The binder covers a helical face of its target, General negative regulator of transcription subunit 3 like protein from leotiomyceta, together with a proline-rich loop. This surface mixes nonpolar side chains with threonines and acidic residues.

The target sequence, possibly one domain of the protein: MAARKLQQEVEKCFKKVAEGVAEFEAIYEKIEQSNNLSQKEKLEDNLKREIKKLQRMRDQIKTWAASNDIKDKGPLLEHRKLIETVRHTHNDTFIPTPAQQDGPPFGVCVLLPCPLTNTKKK

The starting design, an 87-residue minibinder: GPVSEAGLSPEERRERRRARAMIRQYIRYLMRNARLTEIRIRRLASMGSNEFSERMLARHRRNLQKLMDQLQGLRENFPDIYAAAAQ

Predicted starting complex, target first:
Amino acid sequence: MAARKLQQEVEKCFKKVAEGVAEFEAIYEKIEQSNNLSQKEKLEDNLKREIKKLQRMRDQIKTWAASNDIKDKGPLLEHRKLIETVRHTHNDTFIPTPAQQDGPPFGVCVLLPCPLTNTKKK
Amino acid sequence: GPVSEAGLSPEERRERRRARAMIRQYIRYLMRNARLTEIRIRRLASMGSNEFSERMLARHRRNLQKLMDQLQGLRENFPDIYAAAAQ
């Protein structure tokens, strides 16, 4: 009875991890497609919250991995590594470095394809 | 020679210079983003494979291809500006 209940808790946690990863990807795509700075900021806050949820689940997974109550540690390690991969992706994309702080050009990229055609004679 | 400047008003010449500067900065912006995207691909690929990482790599590779296509078009349409931006 106790082992079956623990297995059910672990499986529920893994489902929540999968849902959190899917939500991360959905928000990530919305940020990439957005042209609205205020919307991007809200989406980035949502992304941070999803990362925090995933980190709490990773902490639970670490506790189970240290426990003698679970024999097969393989799935625990896999989910922990998945969460760390998502966190790394977030850090690489949304924590600026000096080389990464150049923003889009000044609102100009929305205008460039239309009015900036002729600058040189053939 | 720069025959396209002949017959331009002072305002038209100023606008042309402004437009060329904007194109140069846009090219530089695309070049920086392409380089960053390449770095992200290398780092993510080094972390081992799972379904998330494979989907994210595919997304980065699509983004890189879009950036390279845009740069190619700008190189073809504005070769002097492109050469200056590549410095």

At the start, the binder's second helix runs from target Pro105 in the loop to target His88, while its third helix meets a patch including target Val21, Glu25 and Tyr28. Every structure here is modeled, and every binding outcome is a prediction drawn from those models rather than a measurement. Each variant edits the incumbent, the best binder so far, and is compared with it.

## Positions 1 and 50

Should I expect Gly1 to Ile and Asn50 to Gly to boost binding?

No, expect little change, and the starting design stays. Position 1 has no lasting target contact in either form. Loop residue Asn50 only grazes target Leu82 and Thr85, so glycine probably gives up little, although the pose shifts.

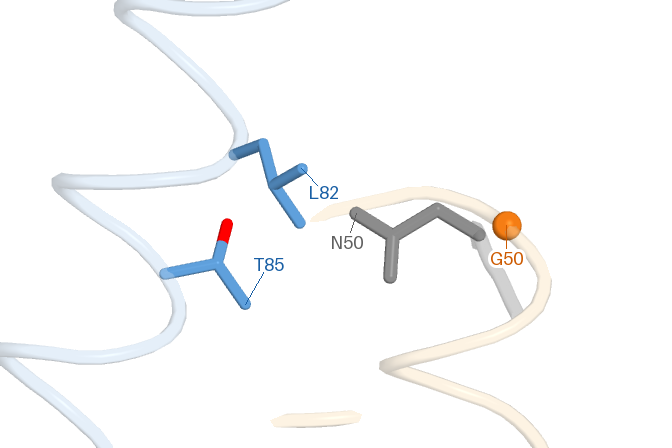
Asn50 to Gly beside target Leu82 and Thr85, with the old side chain gray, the new one orange and target residues blue. In every panel, a dashed line is a polar contact in that particular model; only those that persist from model to model count as bonds in the text.

## Positions 39 and 78

Plainly, do Ile39 to Arg and Phe78 to Tyr help or harm binding?

They are predicted to help, and both carry forward. Neither old residue has a steady partner. In a shifted pose, Arg39 brushes target Asp92 and loop residue Tyr78 rests against target Thr119. A complementary charge and a more polar ring plausibly suit these partners, but neither edit is tested alone.

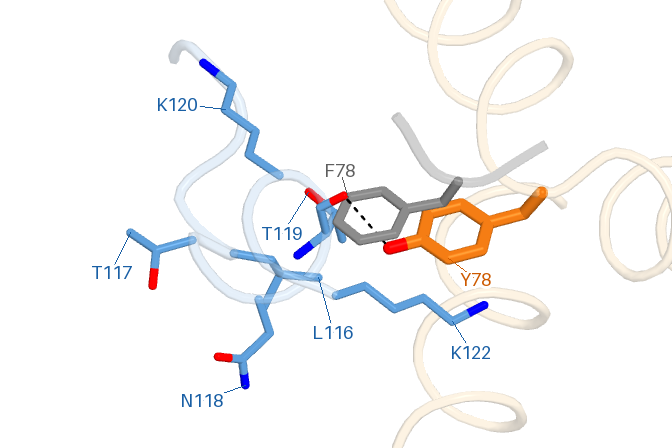
Phe78 to Tyr near target Thr117, Asn118 and Thr119.

## Positions 32, 44, 52 and 78

How would Arg32 to Glu, Leu44 to His, Phe52 to Tyr and Tyr78 to Phe change the interaction?

They would weaken it greatly, by prediction, so the incumbent stays. The variant cannot be placed reliably. In the incumbent, third-helix Phe52 nestles among target Val21, Phe24, Glu25, Leu82, Thr85, Val86 and Thr89, where burying a hydroxyl could be costly. Arg32 and Leu44 touch the target only lightly, and Tyr78 meets target Thr119, but their edits may contribute too.

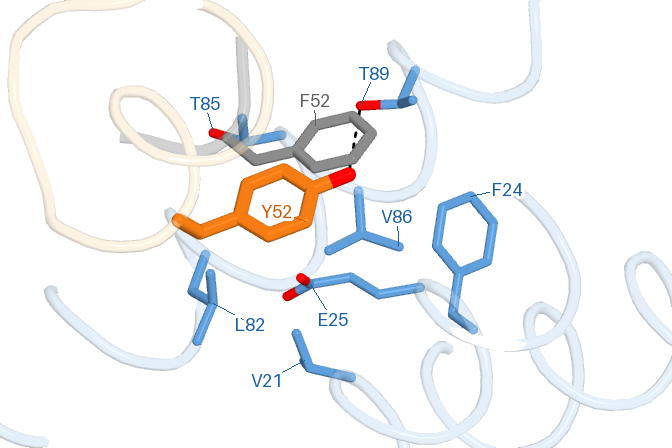
Phe52 to Tyr among target Val21, Phe24, Leu82 and Val86.

## Positions 52 and 56

What do Phe52 to Glu and Met56 to Leu do to the strength of the complex?

They sharply weaken it in the model and are dropped. No dependable pose emerges. Glutamate would put a charge into a largely nonpolar pocket beside target Glu25, a likely mismatch. Branched leucine may also disturb the fit of Met56 against target Tyr28 and Thr89.

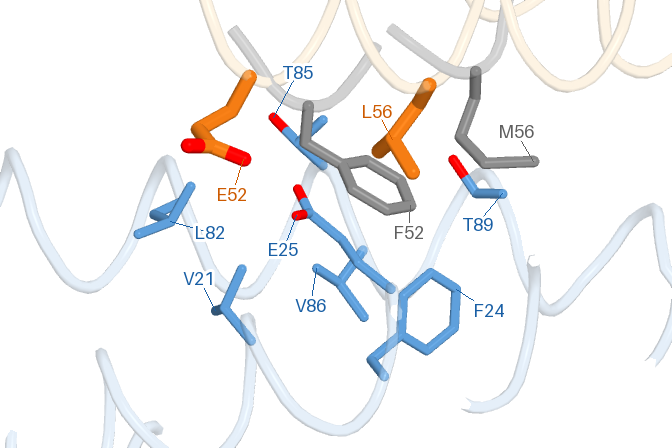
Phe52 to Glu and Met56 to Leu, with target Phe24, Glu25 and Thr89.

## Positions 26 and 52

What's the verdict on Tyr26 to Arg and Phe52 to Tyr?

Unfavorable, with far weaker predicted binding, so neither is kept. The binder's placement is uncertain. The hydroxyl at position 52 is again a suspect, but the second helix also loses the Tyr26 ring that lies against target Pro105.

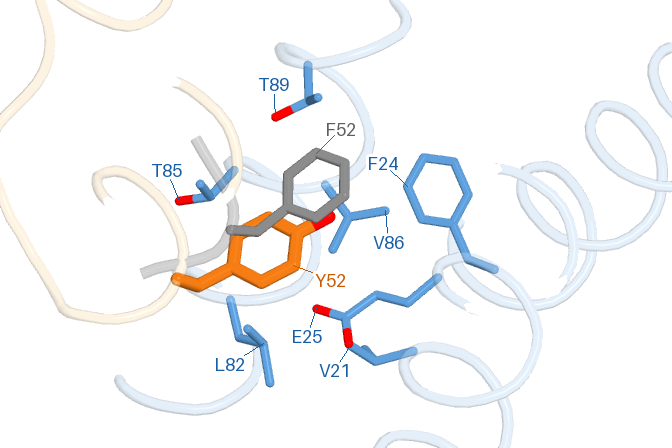
Phe52 to Tyr with target Val21, Phe24, Thr85 and Val86.

## Positions 32, 33, 44 and 59

Should I expect Arg32 to Lys, Asn33 to Ser, Leu44 to Val and Arg59 to Gln to boost binding?

No, expect a steep decline, and the incumbent remains. The first three positions have little or no target contact beforehand. Arg59 lies along target Tyr28 and forms a salt bridge with target Glu32, which neutral glutamine cannot reproduce. That loss may matter, though without a trustworthy pose the cause stays open.

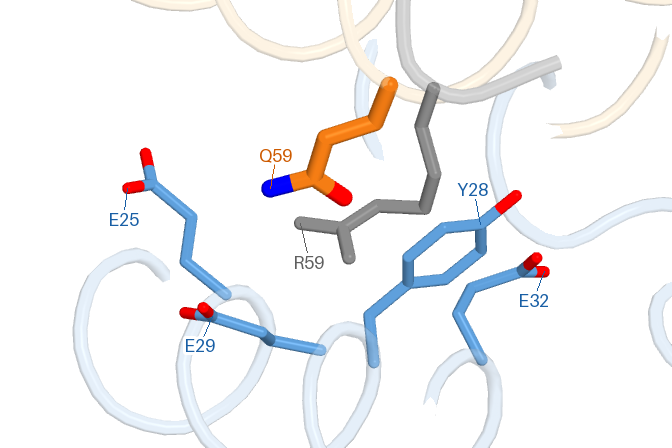
Arg59 to Gln near target Tyr28, Glu29 and Glu32.

## Positions 20, 32, 39 and 67

Plainly, do Arg20 to Thr, Arg32 to Phe, Arg39 to Leu and Leu67 to Ile help or harm binding?

Neither, really, in the prediction, and none is retained. Arg32 and Arg39 give up faint contacts with target Pro98 and Asp92, while positions 20 and 67 remain without steady partners. The pose moves and binder Arg43 leaves target His88, at no evident net cost.

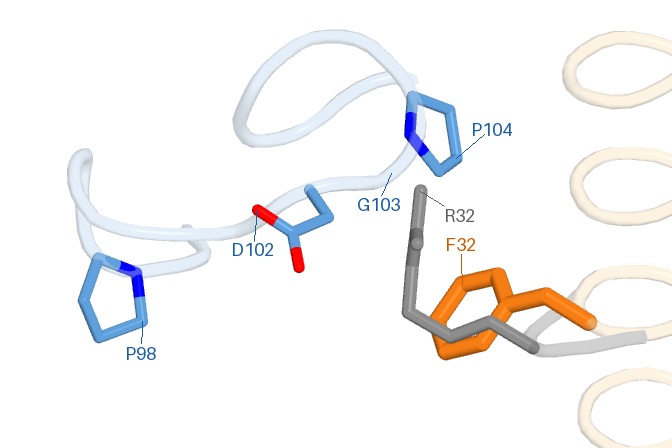
Arg32 to Phe near target Pro98, Asp102 and Pro104.

## Positions 22 and 56

How would Met22 to Trp and Met56 to Phe change the interaction?

They would be expected to weaken it severely, and both are discarded. Met22 lies against target Pro105, and Met56 against target Tyr28 and Thr89. Bulky rings may not fit where flexible methionines do, but there is no reliable pose to confirm this.

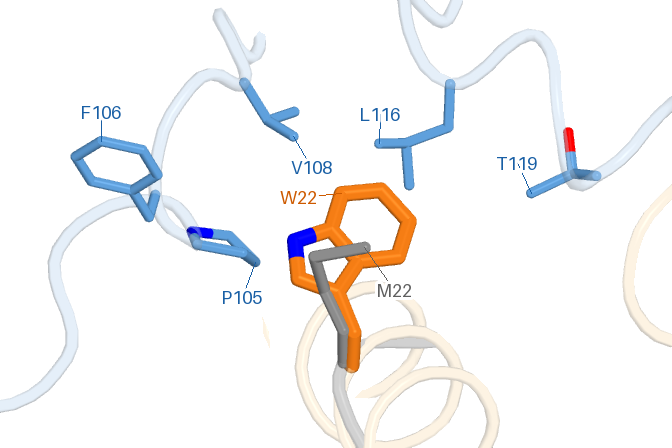
Met22 to Trp, laid onto the incumbent's pose, near target Pro105, Phe106 and Val108.

## Positions 29, 33, 43 and 47

What do Tyr29 to Trp, Asn33 to Lys, Arg43 to Asn and Met47 to Phe do to the strength of the complex?

They strengthen it in the model, and all four second-helix edits enter the incumbent. Where Tyr29 leans on target Asp102 and Gly103, Trp29 hydrogen-bonds to their backbone and covers target Pro104 and Pro105. Proline rings often pair well with aromatic faces.

Met47 meets only target His88, whereas Phe47 also reaches target Lys81, Glu84 and Thr85. Asn43 replaces a salt bridge to target Asp92 with a hydrogen bond, and Lys33 finds no steady partner. Broader packing may explain the gain, but the pose also shifts and no edit is isolated.

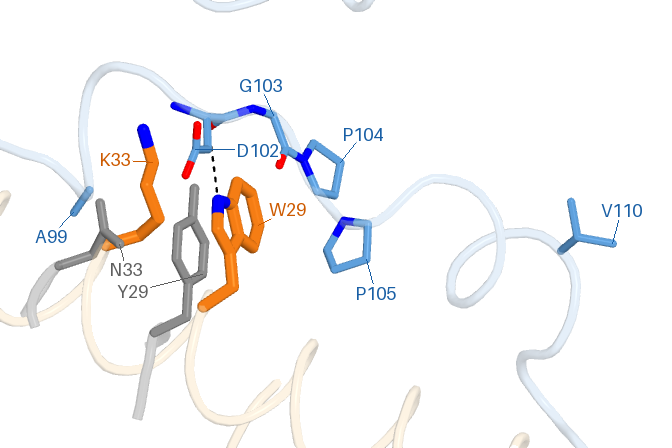
Tyr29 to Trp and Asn33 to Lys beside target Asp102, Gly103, Pro104 and Pro105.

## Positions 47 and 50

What's the verdict on Phe47 to Tyr and Asn50 to Tyr?

Unfavorable, with weaker computed binding, so the incumbent holds. Tyr47 gains a hydrogen bond to target Asp92 but lets go of target Lys81 and Glu84. Tyr50 lies on target Lys81 and Leu82, abandoning asparagine's hydrogen bond to target Thr85. The new contacts apparently fail to repay the old.

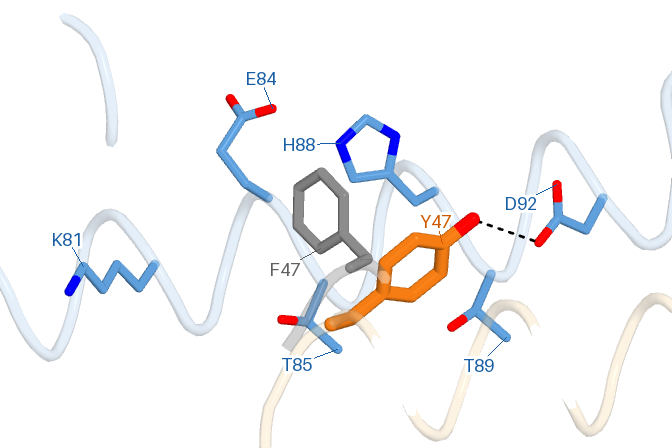
Phe47 to Tyr with target Lys81, Glu84, His88 and Asp92.

## Positions 46 and 73

Should I expect Ser46 to Ala and Gly73 to Ile to boost binding?

No, expect no real change, and the pair is set aside. Neither helical position engages the target before or after. A shift in pose trades some contacts along the target's loop for others, seemingly evenly.

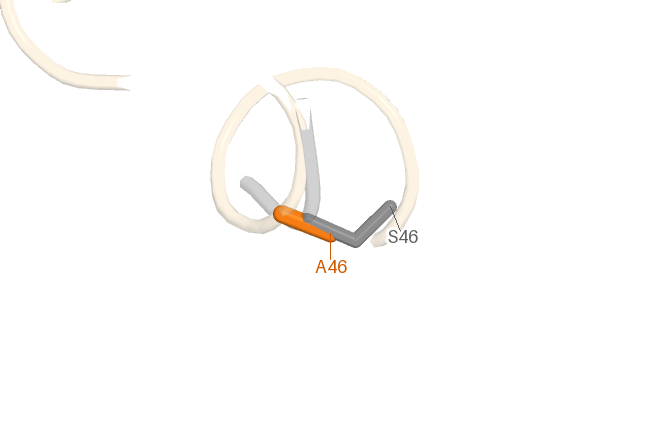
Ser46 to Ala, with no target residue close enough to draw.

## Positions 1, 26, 40 and 52

Plainly, do Gly1 to Lys, Tyr26 to Leu, Arg40 to Gly and Phe52 to Val help or harm binding?

They harm predicted binding badly and are rejected. Val52 still meets target Val21, Leu82 and Thr85 but misses target Phe24, Glu25, Val86 and Thr89, suggesting an underfilled pocket. Gly40 loses arginine's contact with target Thr93, and position 26 moves from target Pro104 and Val108 to Cys109 and Val110. Binder Trp29 also slips off target Gly103 and Pro105. Position 1 is peripheral throughout.

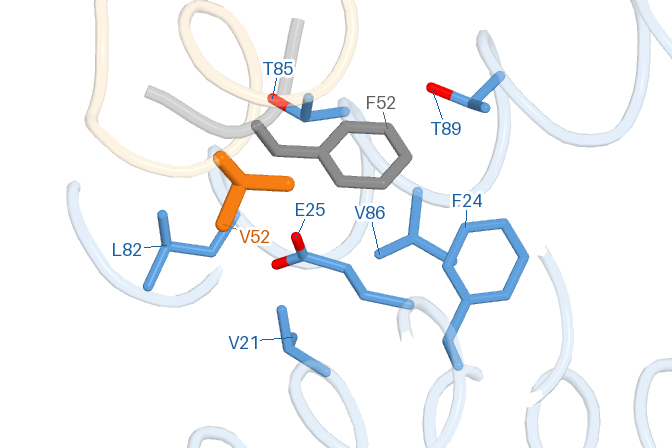
Phe52 to Val among target Val21, Phe24, Leu82 and Thr89.

## Positions 29 and 77

How would Trp29 to Gln and Asn77 to Asp change the interaction?

They likely wouldn't change it, according to the model, and the incumbent keeps Trp29. Gln29 merely skims target Gly103, losing tryptophan's hydrogen bonds and proline packing, while position 77 only brushes the target's tail either way. The contacts do not explain why the loss is tolerated.

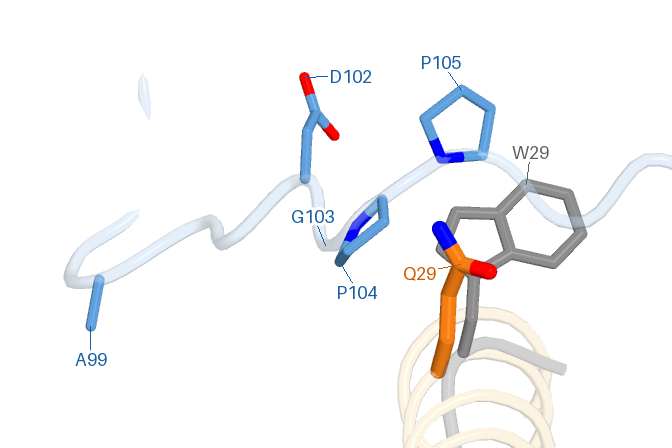
Trp29 to Gln beside target Gly103, Pro104 and Pro105.

## Positions 5 and 19

What do Glu5 to Asp and Ala19 to Leu do to the strength of the complex?

Nothing notable is predicted, so neither carries forward. Position 5, in the first helix, makes no steady contact. Ala19 grazes target Leu111 and Thr117, and Leu19 only the latter, so the added bulk seems to find little to hold.

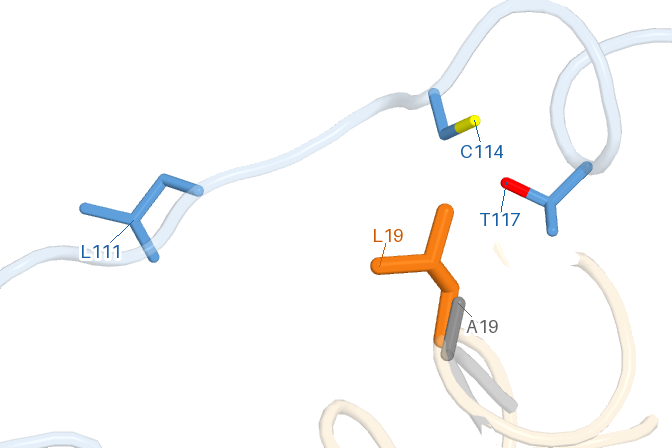
Ala19 to Leu near target Leu111, Cys114 and Thr117.

## Positions 59, 60 and 73

What's the verdict on Arg59 to His, His60 to Trp and Gly73 to Ile?

Favorable: modeled binding improves, and this variant becomes the incumbent. In the third helix, His60 scarcely reaches target Tyr28, but Trp60 hydrogen-bonds to it and spans target Tyr28, Thr89 and Thr93. His59 trades salt bridges with target Glu29 and Glu32 for a hydrogen bond to the latter.

Ile73 has no steady partner, yet binder Tyr26 and Leu30 gain contacts with target Pro113 and Pro115, as in the earlier neutral variant containing it. Tryptophan's broad ring is therefore a plausible, unproven source of the gain.

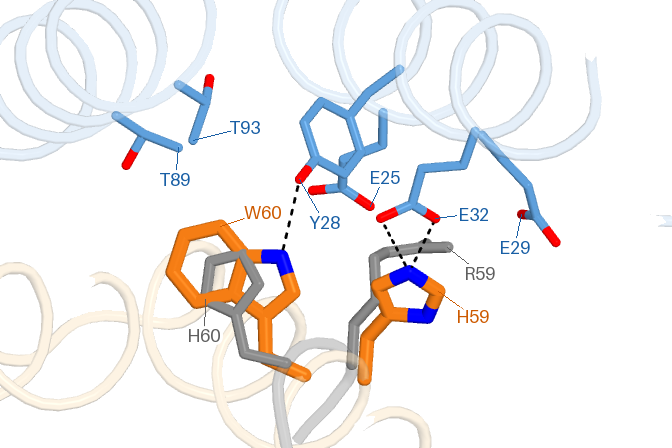
Arg59 to His and His60 to Trp with target Tyr28, Glu32, Thr89 and Thr93.

## Positions 52, 55, 67 and 70

Should I expect Phe52 to Tyr, Arg55 to Asp, Leu67 to Asn and Gln70 to Arg to boost binding?

No, expect a large decline, and none is kept. The variant has no credible pose. Besides adding a hydroxyl at the pocket, it replaces the Arg55 salt bridge to target Glu25 with possible repulsion. It also alters Leu67 and Gln70, which rest on target Leu116 and Pro115, so several causes are possible.

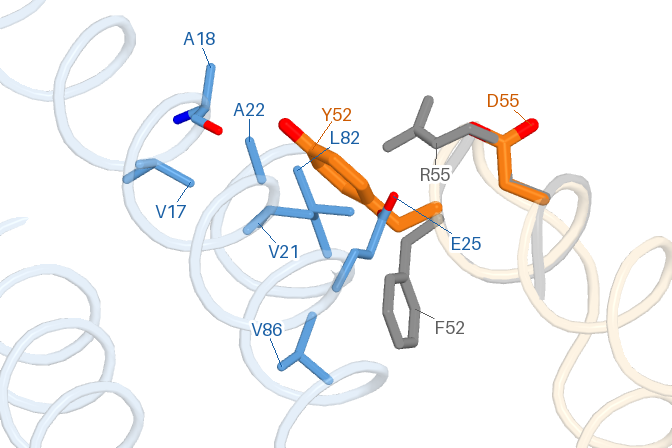
Phe52 to Tyr and Arg55 to Asp, laid onto the incumbent's pose, near target Val21, Glu25 and Val86.

## Positions 39, 43, 47 and 59

Plainly, do Arg39 to Ile, Asn43 to Arg, Phe47 to Arg and His59 to Arg help or harm binding?

They are predicted to harm it, and the incumbent stands. Ile39 loses a salt bridge to target Asp92, while Arg43 and Arg47 each form one, and Arg59 pairs with target Glu29 and Glu32. However, position 47 gives up target Lys81, Glu84 and Thr85, and binder Trp60 no longer lies against target Tyr28. The added charge pairs seem not to replace that packing.

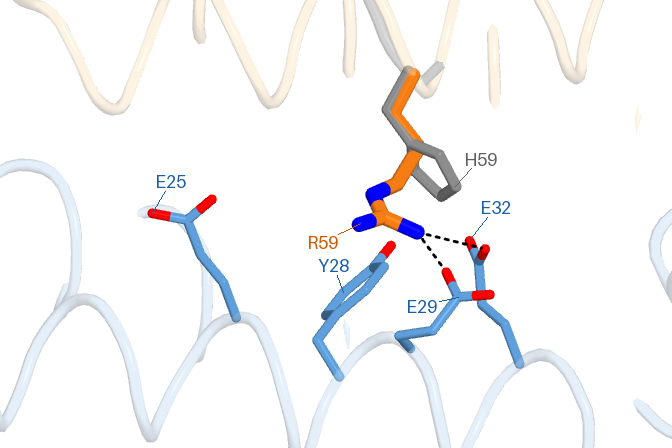
His59 to Arg near target Tyr28, Glu29 and Glu32.

## The resulting design

The best design is the incumbent formed by Arg59 to His, His60 to Trp and Gly73 to Ile, and it is predicted to bind far better than the start. It also carries Tyr29 to Trp, Asn33 to Lys, Ile39 to Arg, Arg43 to Asn, Met47 to Phe and Phe78 to Tyr.

Its sequence: GPVSEAGLSPEERRERRRARAMIRQYIRWLMRKARLTERRIRNLASFGSNEFSERMLAHWRRNLQKLMDQLQILRENYPDIYAAAAQ

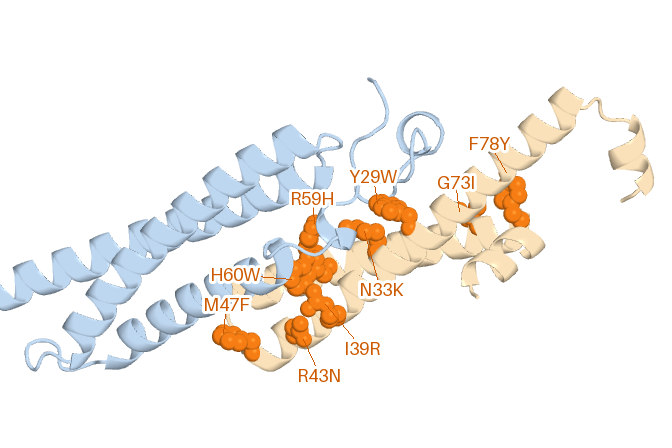
The final complex, with the target pale blue, the binder pale orange and side chains that differ from the start as orange spheres.

## What this target wants

The predictions favor aromatic packing on the target's helices: binder Phe52 in the pocket around target Val21, Phe24 and Val86, Phe47 across target Lys81 to His88, and Trp60 against target Tyr28. Around these rings they favor polar partners: binder Arg55 for target Glu25, His59 or arginine for target Glu32, Arg39 and Asn43 for target Asp92, and Asn50 for target Thr85. Binder Tyr26 and Trp29 cover the proline-rich loop, although glutamine appears tolerated at 29.

They disfavor every variant that replaces Phe52 or Met56, and those with tyrosine or arginine at 47 or glutamine at 59, though each of these edits comes with others. Variants confined to positions with little target contact usually change little, and extra salt bridges appear to be a poor trade for well-seated rings.